User: The target is a Nudix hydrolase domain-containing protein from the Terrabacteria group.

Target sequence: MTTNKDYIRYIREKVGQDLIFLNFAGGIVYNERNEILLQKRGDRNEWGLPGGAMELGESLEETAKREILEETGLNVEVEHLIGVYSKYSGEFPNGDKAQTITHCFQCKPIDGELTVDGIETLDLKYFPIDQIPKLFTKQHEDALEDWLSKRKGVFR

Starting nanobody, numbered sequentially along the chain: QVQLVESGGGLAKPGGSLRLSCVATGTDVSDYVAGWYRQAPGKDRELVAEIDPKGDAKYADSVKGRFTISRDDAKNAVYLQMSDLKSEDTAVYYCNINDRPTGDLGWGGNSYWGQGTRVTVSS

Backbone model:
């Protein structure tokens, strides 16, 4: 294999709409003022953490770094695991079913510039802790709560 | 690389009609909920209409009976037929596709936006 392929598309071609496990990684990116970086993907009030799907041949750390760079423009250092959230399942609009295993890391920017592409990301903003909006998924809310409570290595 | 390209915007008079088109490349629209959003200056982007993979559509109250969304998966395209246009329909119109799941799947699902097509309704 000479290039990384879209794993989700690849596996769906083989298993159809059956319930499968999918692995995701991303994180809480914080700055010197202890503000966290959120990404706006939807029309309004759809703020969430940066991250995405693991590809074959990656570690979870590599997935988190790659997805954060792609979505935000920042290179980050991964400092530690906040938690793994593994018992959520659902159905995509086309009927595909998944149970997700998500890995949320604490991350610190090392260089790069915030870049809004206008295609996947409509806005990027650092939020002070007391101004954090409701996040668009419960998994992101769970990770945020664990981080705010200073928990590390949570497994749920 | 997923891209959505909108066309069909322009200037219309009140009571007039326009047809917006959105063509996707880099993915198959058939897996997605497709929709049209609009954004007037100084306002948030708001849903106008959407259509799911089964062909079921829903509309904002402000456009019901005047606008019709449709999809043509063979052409990888989504359309918005706009009729009885009003000055308050003036906005930049954006195409969106998303496969956001039911349930809480974290980073599961993708959402992609076009660059927009301008619609101006004025006398």
């Amino acid at each position: 294999m000479t290039t990384n392929k879209d794993y989700i598309r690849y596996i769906r071609e083989k298993v159809g709409q059956d319930l499968i496990f999918l692995n995701f990684a991303g994180g809480i990116v914080y700055n010197e003022r202890n503000e966290i970086l959120l990404q706006k993907r939807g029309d309004r009030n759809e703020w969430g953490l940066p991250g995405g799907a693991m590809e074959l041949g990656e570690s979870l750390e590599e997935t988190a770094k790659r997805e954060i760079l792609e979505e935000t423009g920042l290179n980050v250092e991964v400092e530690h695991l906040i938690g793994v959230y593994s018992k959520y399942s659902g159905e995509f609009p086309n009927g595909d079913k998944a149970q997700t295993i998500t890995h949320c890391f604490q991350c610190k920017p090392i260089d790069g510039e915030l870049t809004v592409d206008g295609i996947e990301t409509l806005d990027l903003k650092y939020f002070p802790i007391d101004q954090i909006p409701k996040l668009f998924t419960k998994q992101h809310e769970d990770a945020l709560e664990d981080w705010l409570s200073k928990r590390k290595g949570v497994f749920r | 690389q997923v891209q959505l390209v909108e066309s069909g915007g322009g200037l219309a008079k009140p009571g007039g009609s326009l047809r917006l088109s959105c063509v996707a490349t880099g993915t198959d629209v058939s897996d997605y909920v497709a929709g049209w959003y609009r954004q007037a200056p100084g306002k948030d982007r708001e849903l106008v209409a959407e259509i799911d993979p089964k062909g079921d559509a829903k509309y904002a109250d402000s456009v019901k009976g005047r606008f019709t969304i449709s999809r043509d998966d063979a052409k990888n395209a989504v359309y918005l037929q706009m009729s009885d246009l009003k000055s308050e329909d003036t906005a930049v119109y954006y195409c969106n596709i998303n496969d956001r799941p039911t349930g809480d799947l974290g980073w599961g699902g993708n959402s992609y936006w076009g660059q927009g097509t301008r619609v101006t309704v004025s006398s």

Reply: The structures and binding effects here are all model predictions, so experiments might show something different.

User: What does P101Y+D104E do to the nanobody?

Reply: It gives a much poorer predicted binder. In the binder's CDR3 loop, Pro101 rests against target Phe92, while Tyr101 finds no stable partner. Glu104 loses Asp104's contact with target Tyr88 and its hydrogen bond to the Lys138 backbone. Either mutation, or their combination, could be responsible.

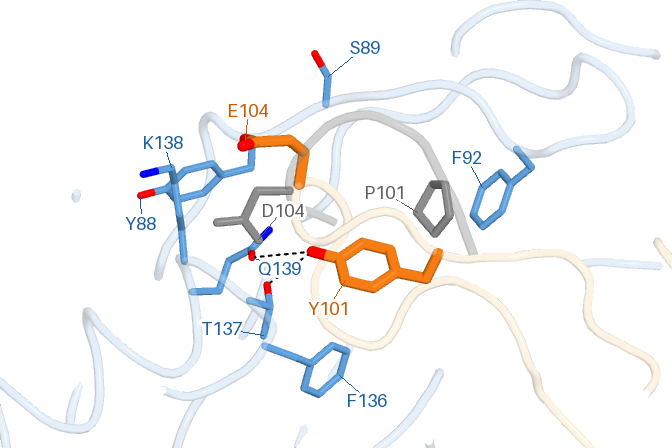
P101Y+D104E near target Tyr88, Phe92 and Lys138, with old side chains gray, new ones orange and target residues blue. Each close-up shows one of several predicted models, with close polar atoms joined by dashes; the text counts only contacts that most of the models share.

User: What about D104E+G109N?

Reply: Predicted binding is about the same, so the parent sequence stays. This time Glu104 keeps contact with target Tyr88 and Lys138, and its backbone bonds to Thr137. Binder position 109 only grazes the target before and after.

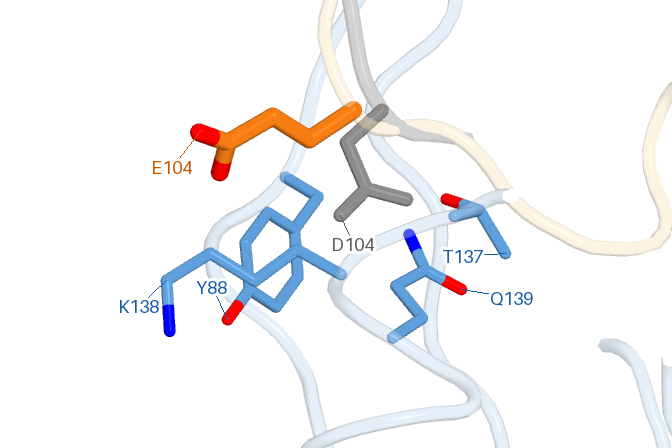
D104E beside target Tyr88, Thr137, Lys138 and Gln139.

User: And R100E+D104S?

Reply: This variant is a far poorer predicted binder. Binder Arg100 loses its salt bridge to target Glu46, and Ser104 lacks the bond to the target's Lys138 backbone. Reversing a charge that pairs with an acid is a plausible cause, though the serine may contribute.

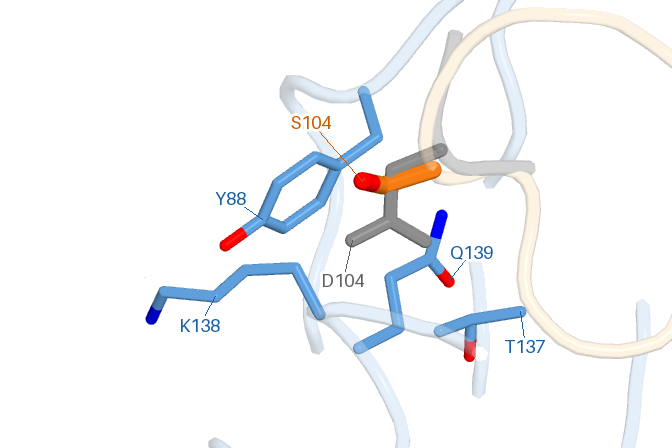
D104S with target Tyr88, Thr137, Lys138 and Gln139.

User: How does V33L+G103R fare?

Reply: The result is a much poorer predicted binder. Val33 in CDR1 sits against target Pro93, which the longer leucine hardly touches. Binder Arg103 makes no lasting contact, and replacing glycine may restrict the shape of CDR3.

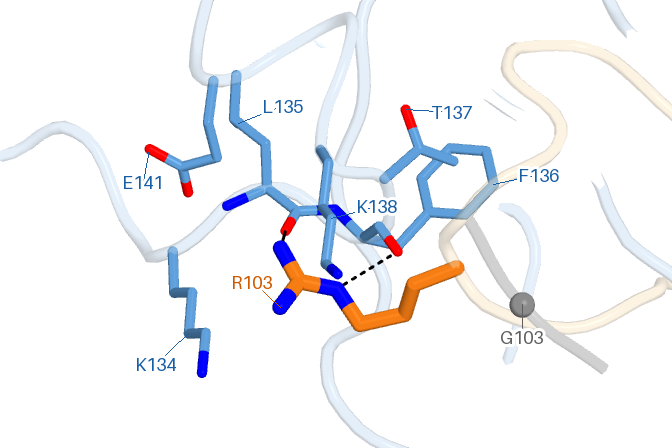
G103R near target Phe136, Thr137 and Lys138, with the parent overlaid on the variant's pose.

User: What happens with Y112H?

Reply: It is a comparable predicted binder and is not carried forward. Binder Tyr112 lies against target Ile119 and Glu120, whereas histidine only brushes Glu120. Neighboring binder Trp113 also loses contacts, but new hydrogen bonds from Asp104 may compensate.

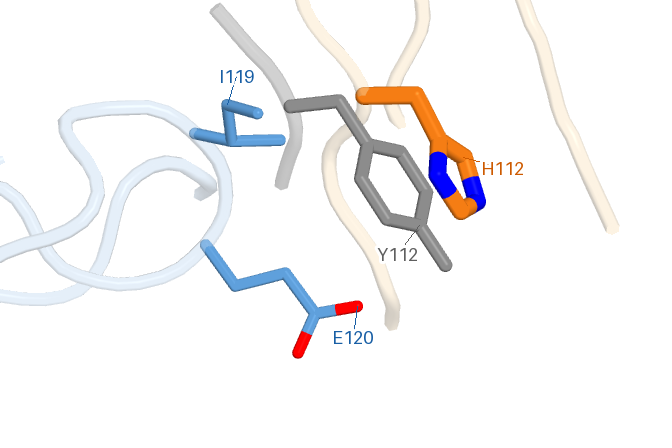
Y112H next to target Ile119 and Glu120.

User: And T27L+L105K?

Reply: That makes a far poorer predicted binder, with no reliable bound arrangement. In the parent, Thr27 only skims target Arg9, while Leu105 nestles among target Ser89, Gly90, Phe92 and Thr100. Placing a charged lysine there is probably costly, although the pair does not isolate it.

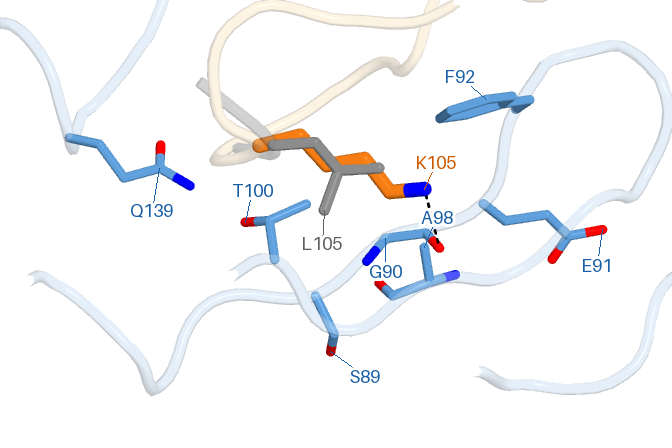
L105K among target Ser89, Gly90, Phe92 and Thr100.

User: What does R100N do alone?

Reply: It yields a poorer predicted binder. The short, neutral asparagine cannot replace the salt bridge to target Glu46 and merely grazes Pro93. Together with the variant containing R100E, this suggests that a long, positive side chain suits the position.

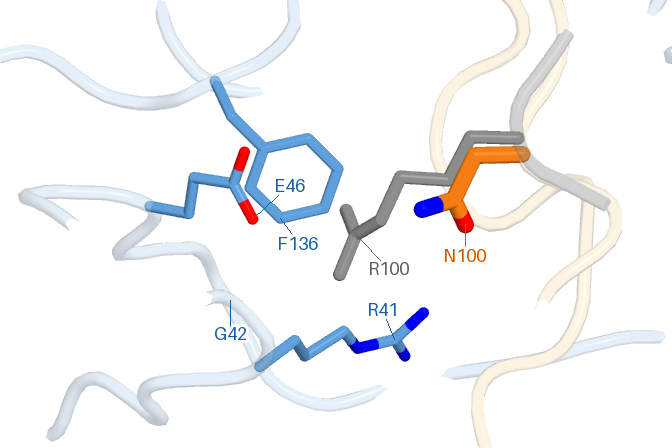
R100N near target Arg41, Glu46 and Phe136.

User: How about G106Y?

Reply: A much poorer predicted binder results, and its placement on the target is uncertain. Binder Gly106 lies close to target Phe136, Thr137, Gln139 and His140. It makes little contact itself, but there is probably no room for an aromatic ring.

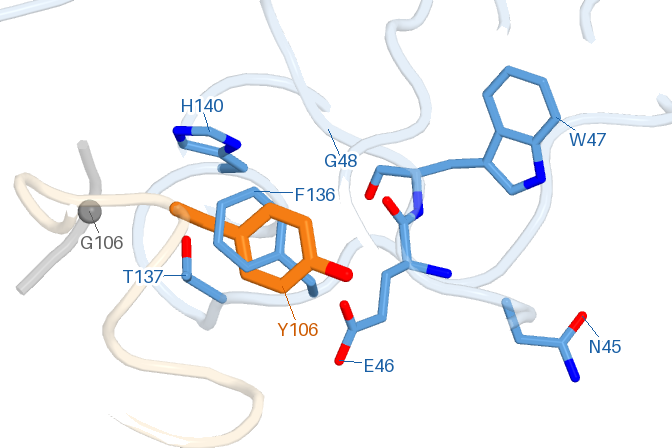
G106Y overlaid on the parent's pose, near target Glu46, Phe136, Thr137 and His140.

User: What about D28F+N110K?

Reply: This is a better predicted binder and becomes the parent sequence. In CDR1, Phe28 lies against target Arg9, which Asp28 scarcely reaches; aromatic rings can pair well with arginine's flat, charged end. Binder Lys110 has no stable contact here, while Asp104 gains hydrogen bonds to target Ser89 and Gln139. Neither mutation can take sole credit.

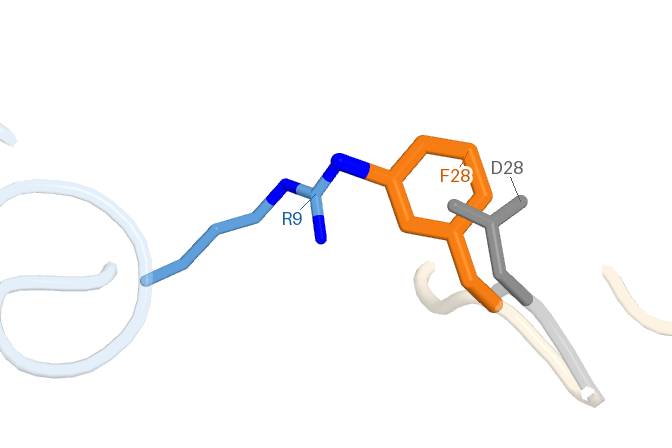
D28F beside target Arg9.

User: And D99N?

Reply: It gives a better predicted binder, so the parent sequence takes it on. Binder residue 99 touches target Phe92 and Pro93 either way, so the contacts do not explain the gain. A neutral amide may be easier to shield from water against these nonpolar residues.

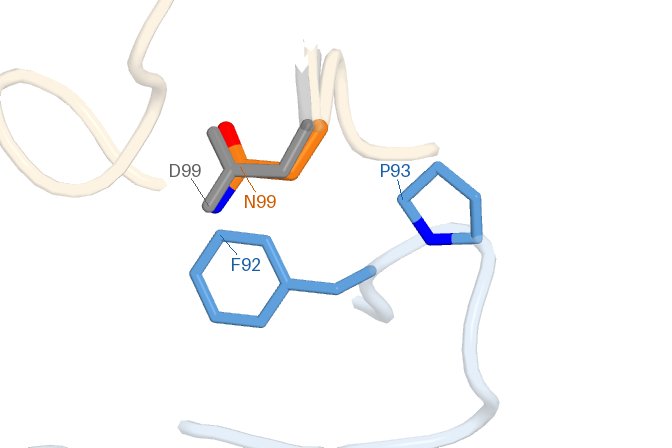
D99N with target Phe92 and Pro93.

User: What does S30R+P101Y do?

Reply: Predicted binding hardly changes, and the parent sequence stays. Binder Arg30 approaches the like-charged target Arg9, and binder Arg100 loses its salt bridges, while Thr27 gains a hydrogen bond to that same Arg9. Tyr101 keeps contact with target Phe92 here, so tyrosine's fit seems to depend on context.

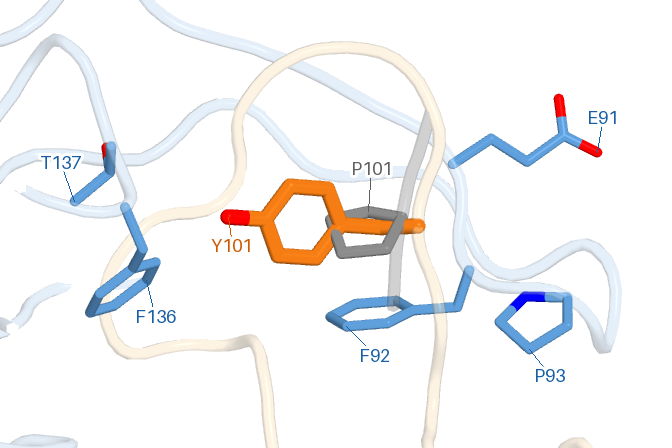
P101Y near target Glu91, Phe92 and Pro93.

User: How does P53T+T102G compare?

Reply: It is a far poorer predicted binder. In CDR2, Thr53 keeps proline's contact with target Asn94 but loses Pro93. Binder Gly102 drops the backbone hydrogen bond to target Glu91. Both mutations add flexibility, which may loosen the hold on this stretch.

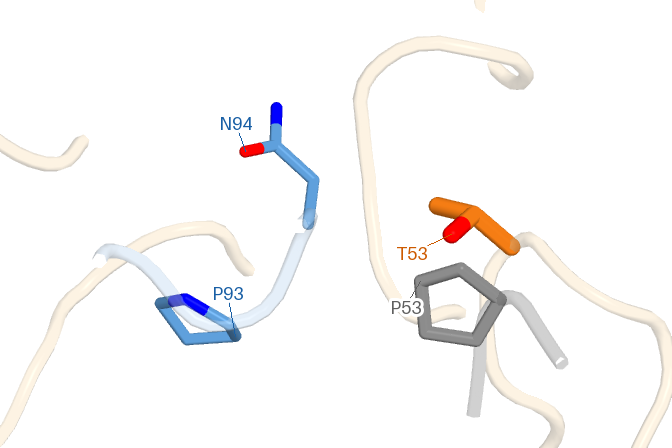
P53T beside target Pro93 and Asn94.

User: And N98H+G109A?

Reply: The pair makes a better predicted binder, and both mutations join the parent sequence. Binder His98 touches target Asp43 as asparagine does, while the Ala109 backbone gains a hydrogen bond to target Arg41. Alanine may steady the loop, but the two contributions cannot be separated.

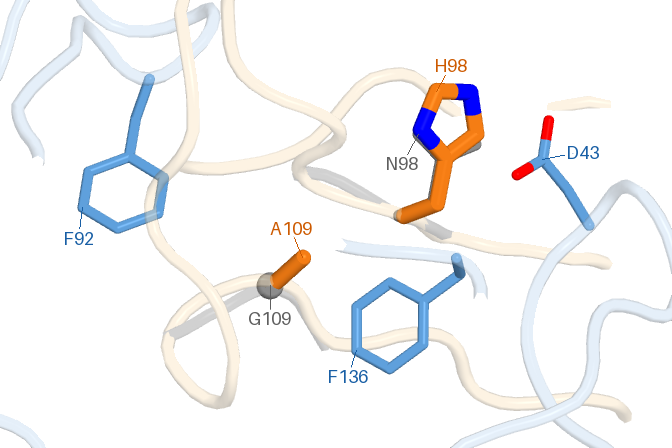
N98H+G109A with target Asp43, Phe92 and Phe136.

User: What about D104I+G106T?

Reply: This variant is a much poorer predicted binder. Binder Ile104 keeps the backbone bond to target Ser89 but loses aspartate's hydrogen bonds to Thr137, Lys138 and Gln139. Binder Thr106 now presses on target Thr100. Lost polar bonds and added bulk may both matter.

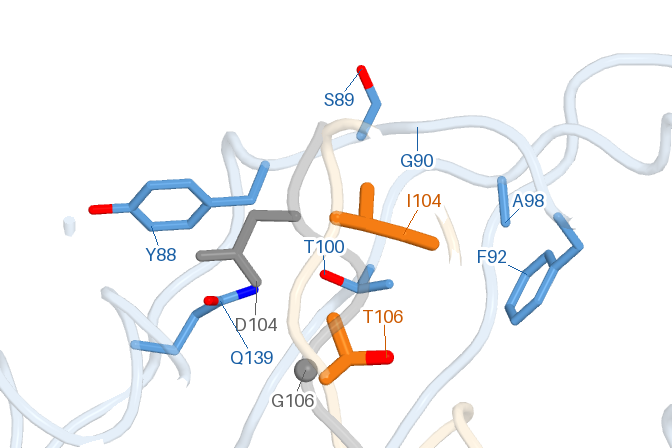
D104I+G106T among target Tyr88, Ser89, Thr100 and Gln139.

User: What happens with D31L+A109G?

Reply: It comes out as a poorer predicted binder. In CDR1, leucine cannot make Asp31's hydrogen bond to target Asn94. Binder Gly109 keeps the backbone bond to target Arg41, so that bond does not require alanine. The cost may lie in the missing Asn94 bond, a looser loop, or both.

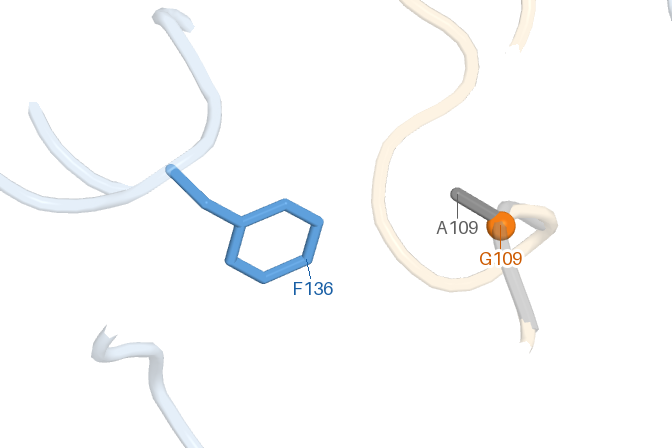
A109G near target Phe136.

User: And N96G+G108E?

Reply: That is a far poorer predicted binder. Binder Glu108 gains contacts with target Phe24 and Phe92 and hydrogen bonds to Thr100 and Gln139, but burying an acid beside aromatic rings may outweigh them. Binder Gly96 loses a faint contact with target Asp43, and binder His98 and Arg100 also let go of that residue.

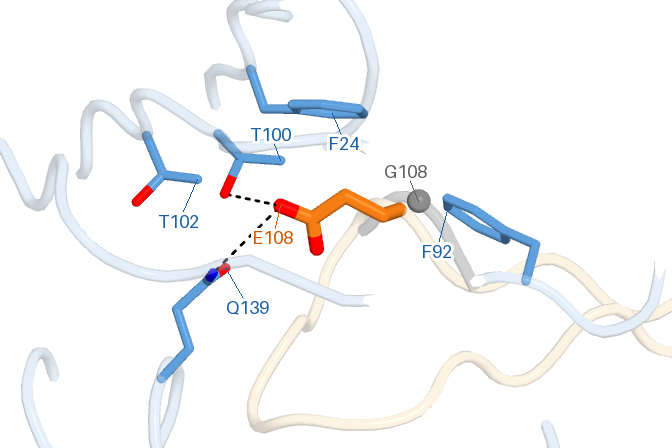
G108E among target Phe24, Phe92, Thr100 and Gln139.

User: How does L105F fare?

Reply: Even this single hydrophobic swap gives a much poorer predicted binder. Phenylalanine keeps most of leucine's partners, trading target Ala98 for Tyr88, but binder His98 and Arg100 lose their contacts with target Asp43. The larger, stiffer ring probably shifts the loop.

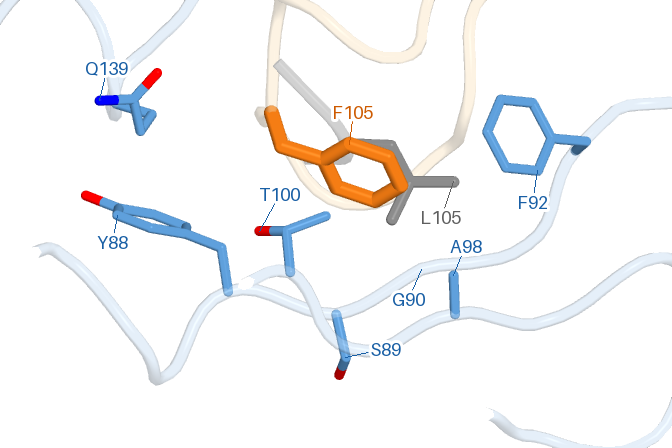
L105F with target Tyr88, Phe92, Ala98 and Thr100.

User: Which design is best overall?

Reply: The one carrying D28F+N98H+D99N+G109A+N110K, a far better predicted binder than the starting nanobody. Its interface is confidently modelled and includes a salt bridge from binder Lys110 to target Glu120.

Final sequence: QVQLVESGGGLAKPGGSLRLSCVATGTFVSDYVAGWYRQAPGKDRELVAEIDPKGDAKYADSVKGRFTISRDDAKNAVYLQMSDLKSEDTAVYYCNIHNRPTGDLGWGAKSYWGQGTRVTVSS

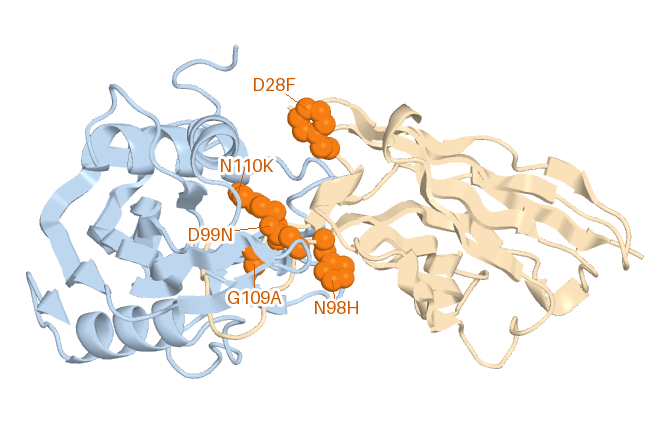
The whole final complex, with the target pale blue, the binder pale orange and the mutated side chains as orange spheres.

User: What does this target want from a binder?

Reply: The predictions favor an interface carried by CDR3. Binder Trp107 sits in a pocket lined by target Phe24 to Gly26, Leu49 to Gly52 and His140, though no variant tests its importance. Around it, they favor leucine at 105 against target Phe92, arginine at 100 for target Asp43 and Glu46, and a hydrogen-bonding acid at 104 near target Thr137 to Gln139. Neutral asparagine is preferred to aspartate at 99.

At the edges, the favored design keeps binder Val33 and Pro53 on target Pro93, Asp31 bonded to target Asn94, and the backbones of binder Thr102 and Trp113 paired with target Glu91 and Ile119. Binder Phe28 with Lys110, and His98 with Ala109, are supported only as pairs.

The predictions argue against a charge or a ring at binder position 105, losing the positive charge at 100, and bulk at Gly106. Less directly, they also disfavor large or charged replacements for Gly103 and Gly108. Extra contacts appear to help little when they disturb how CDR3 fits.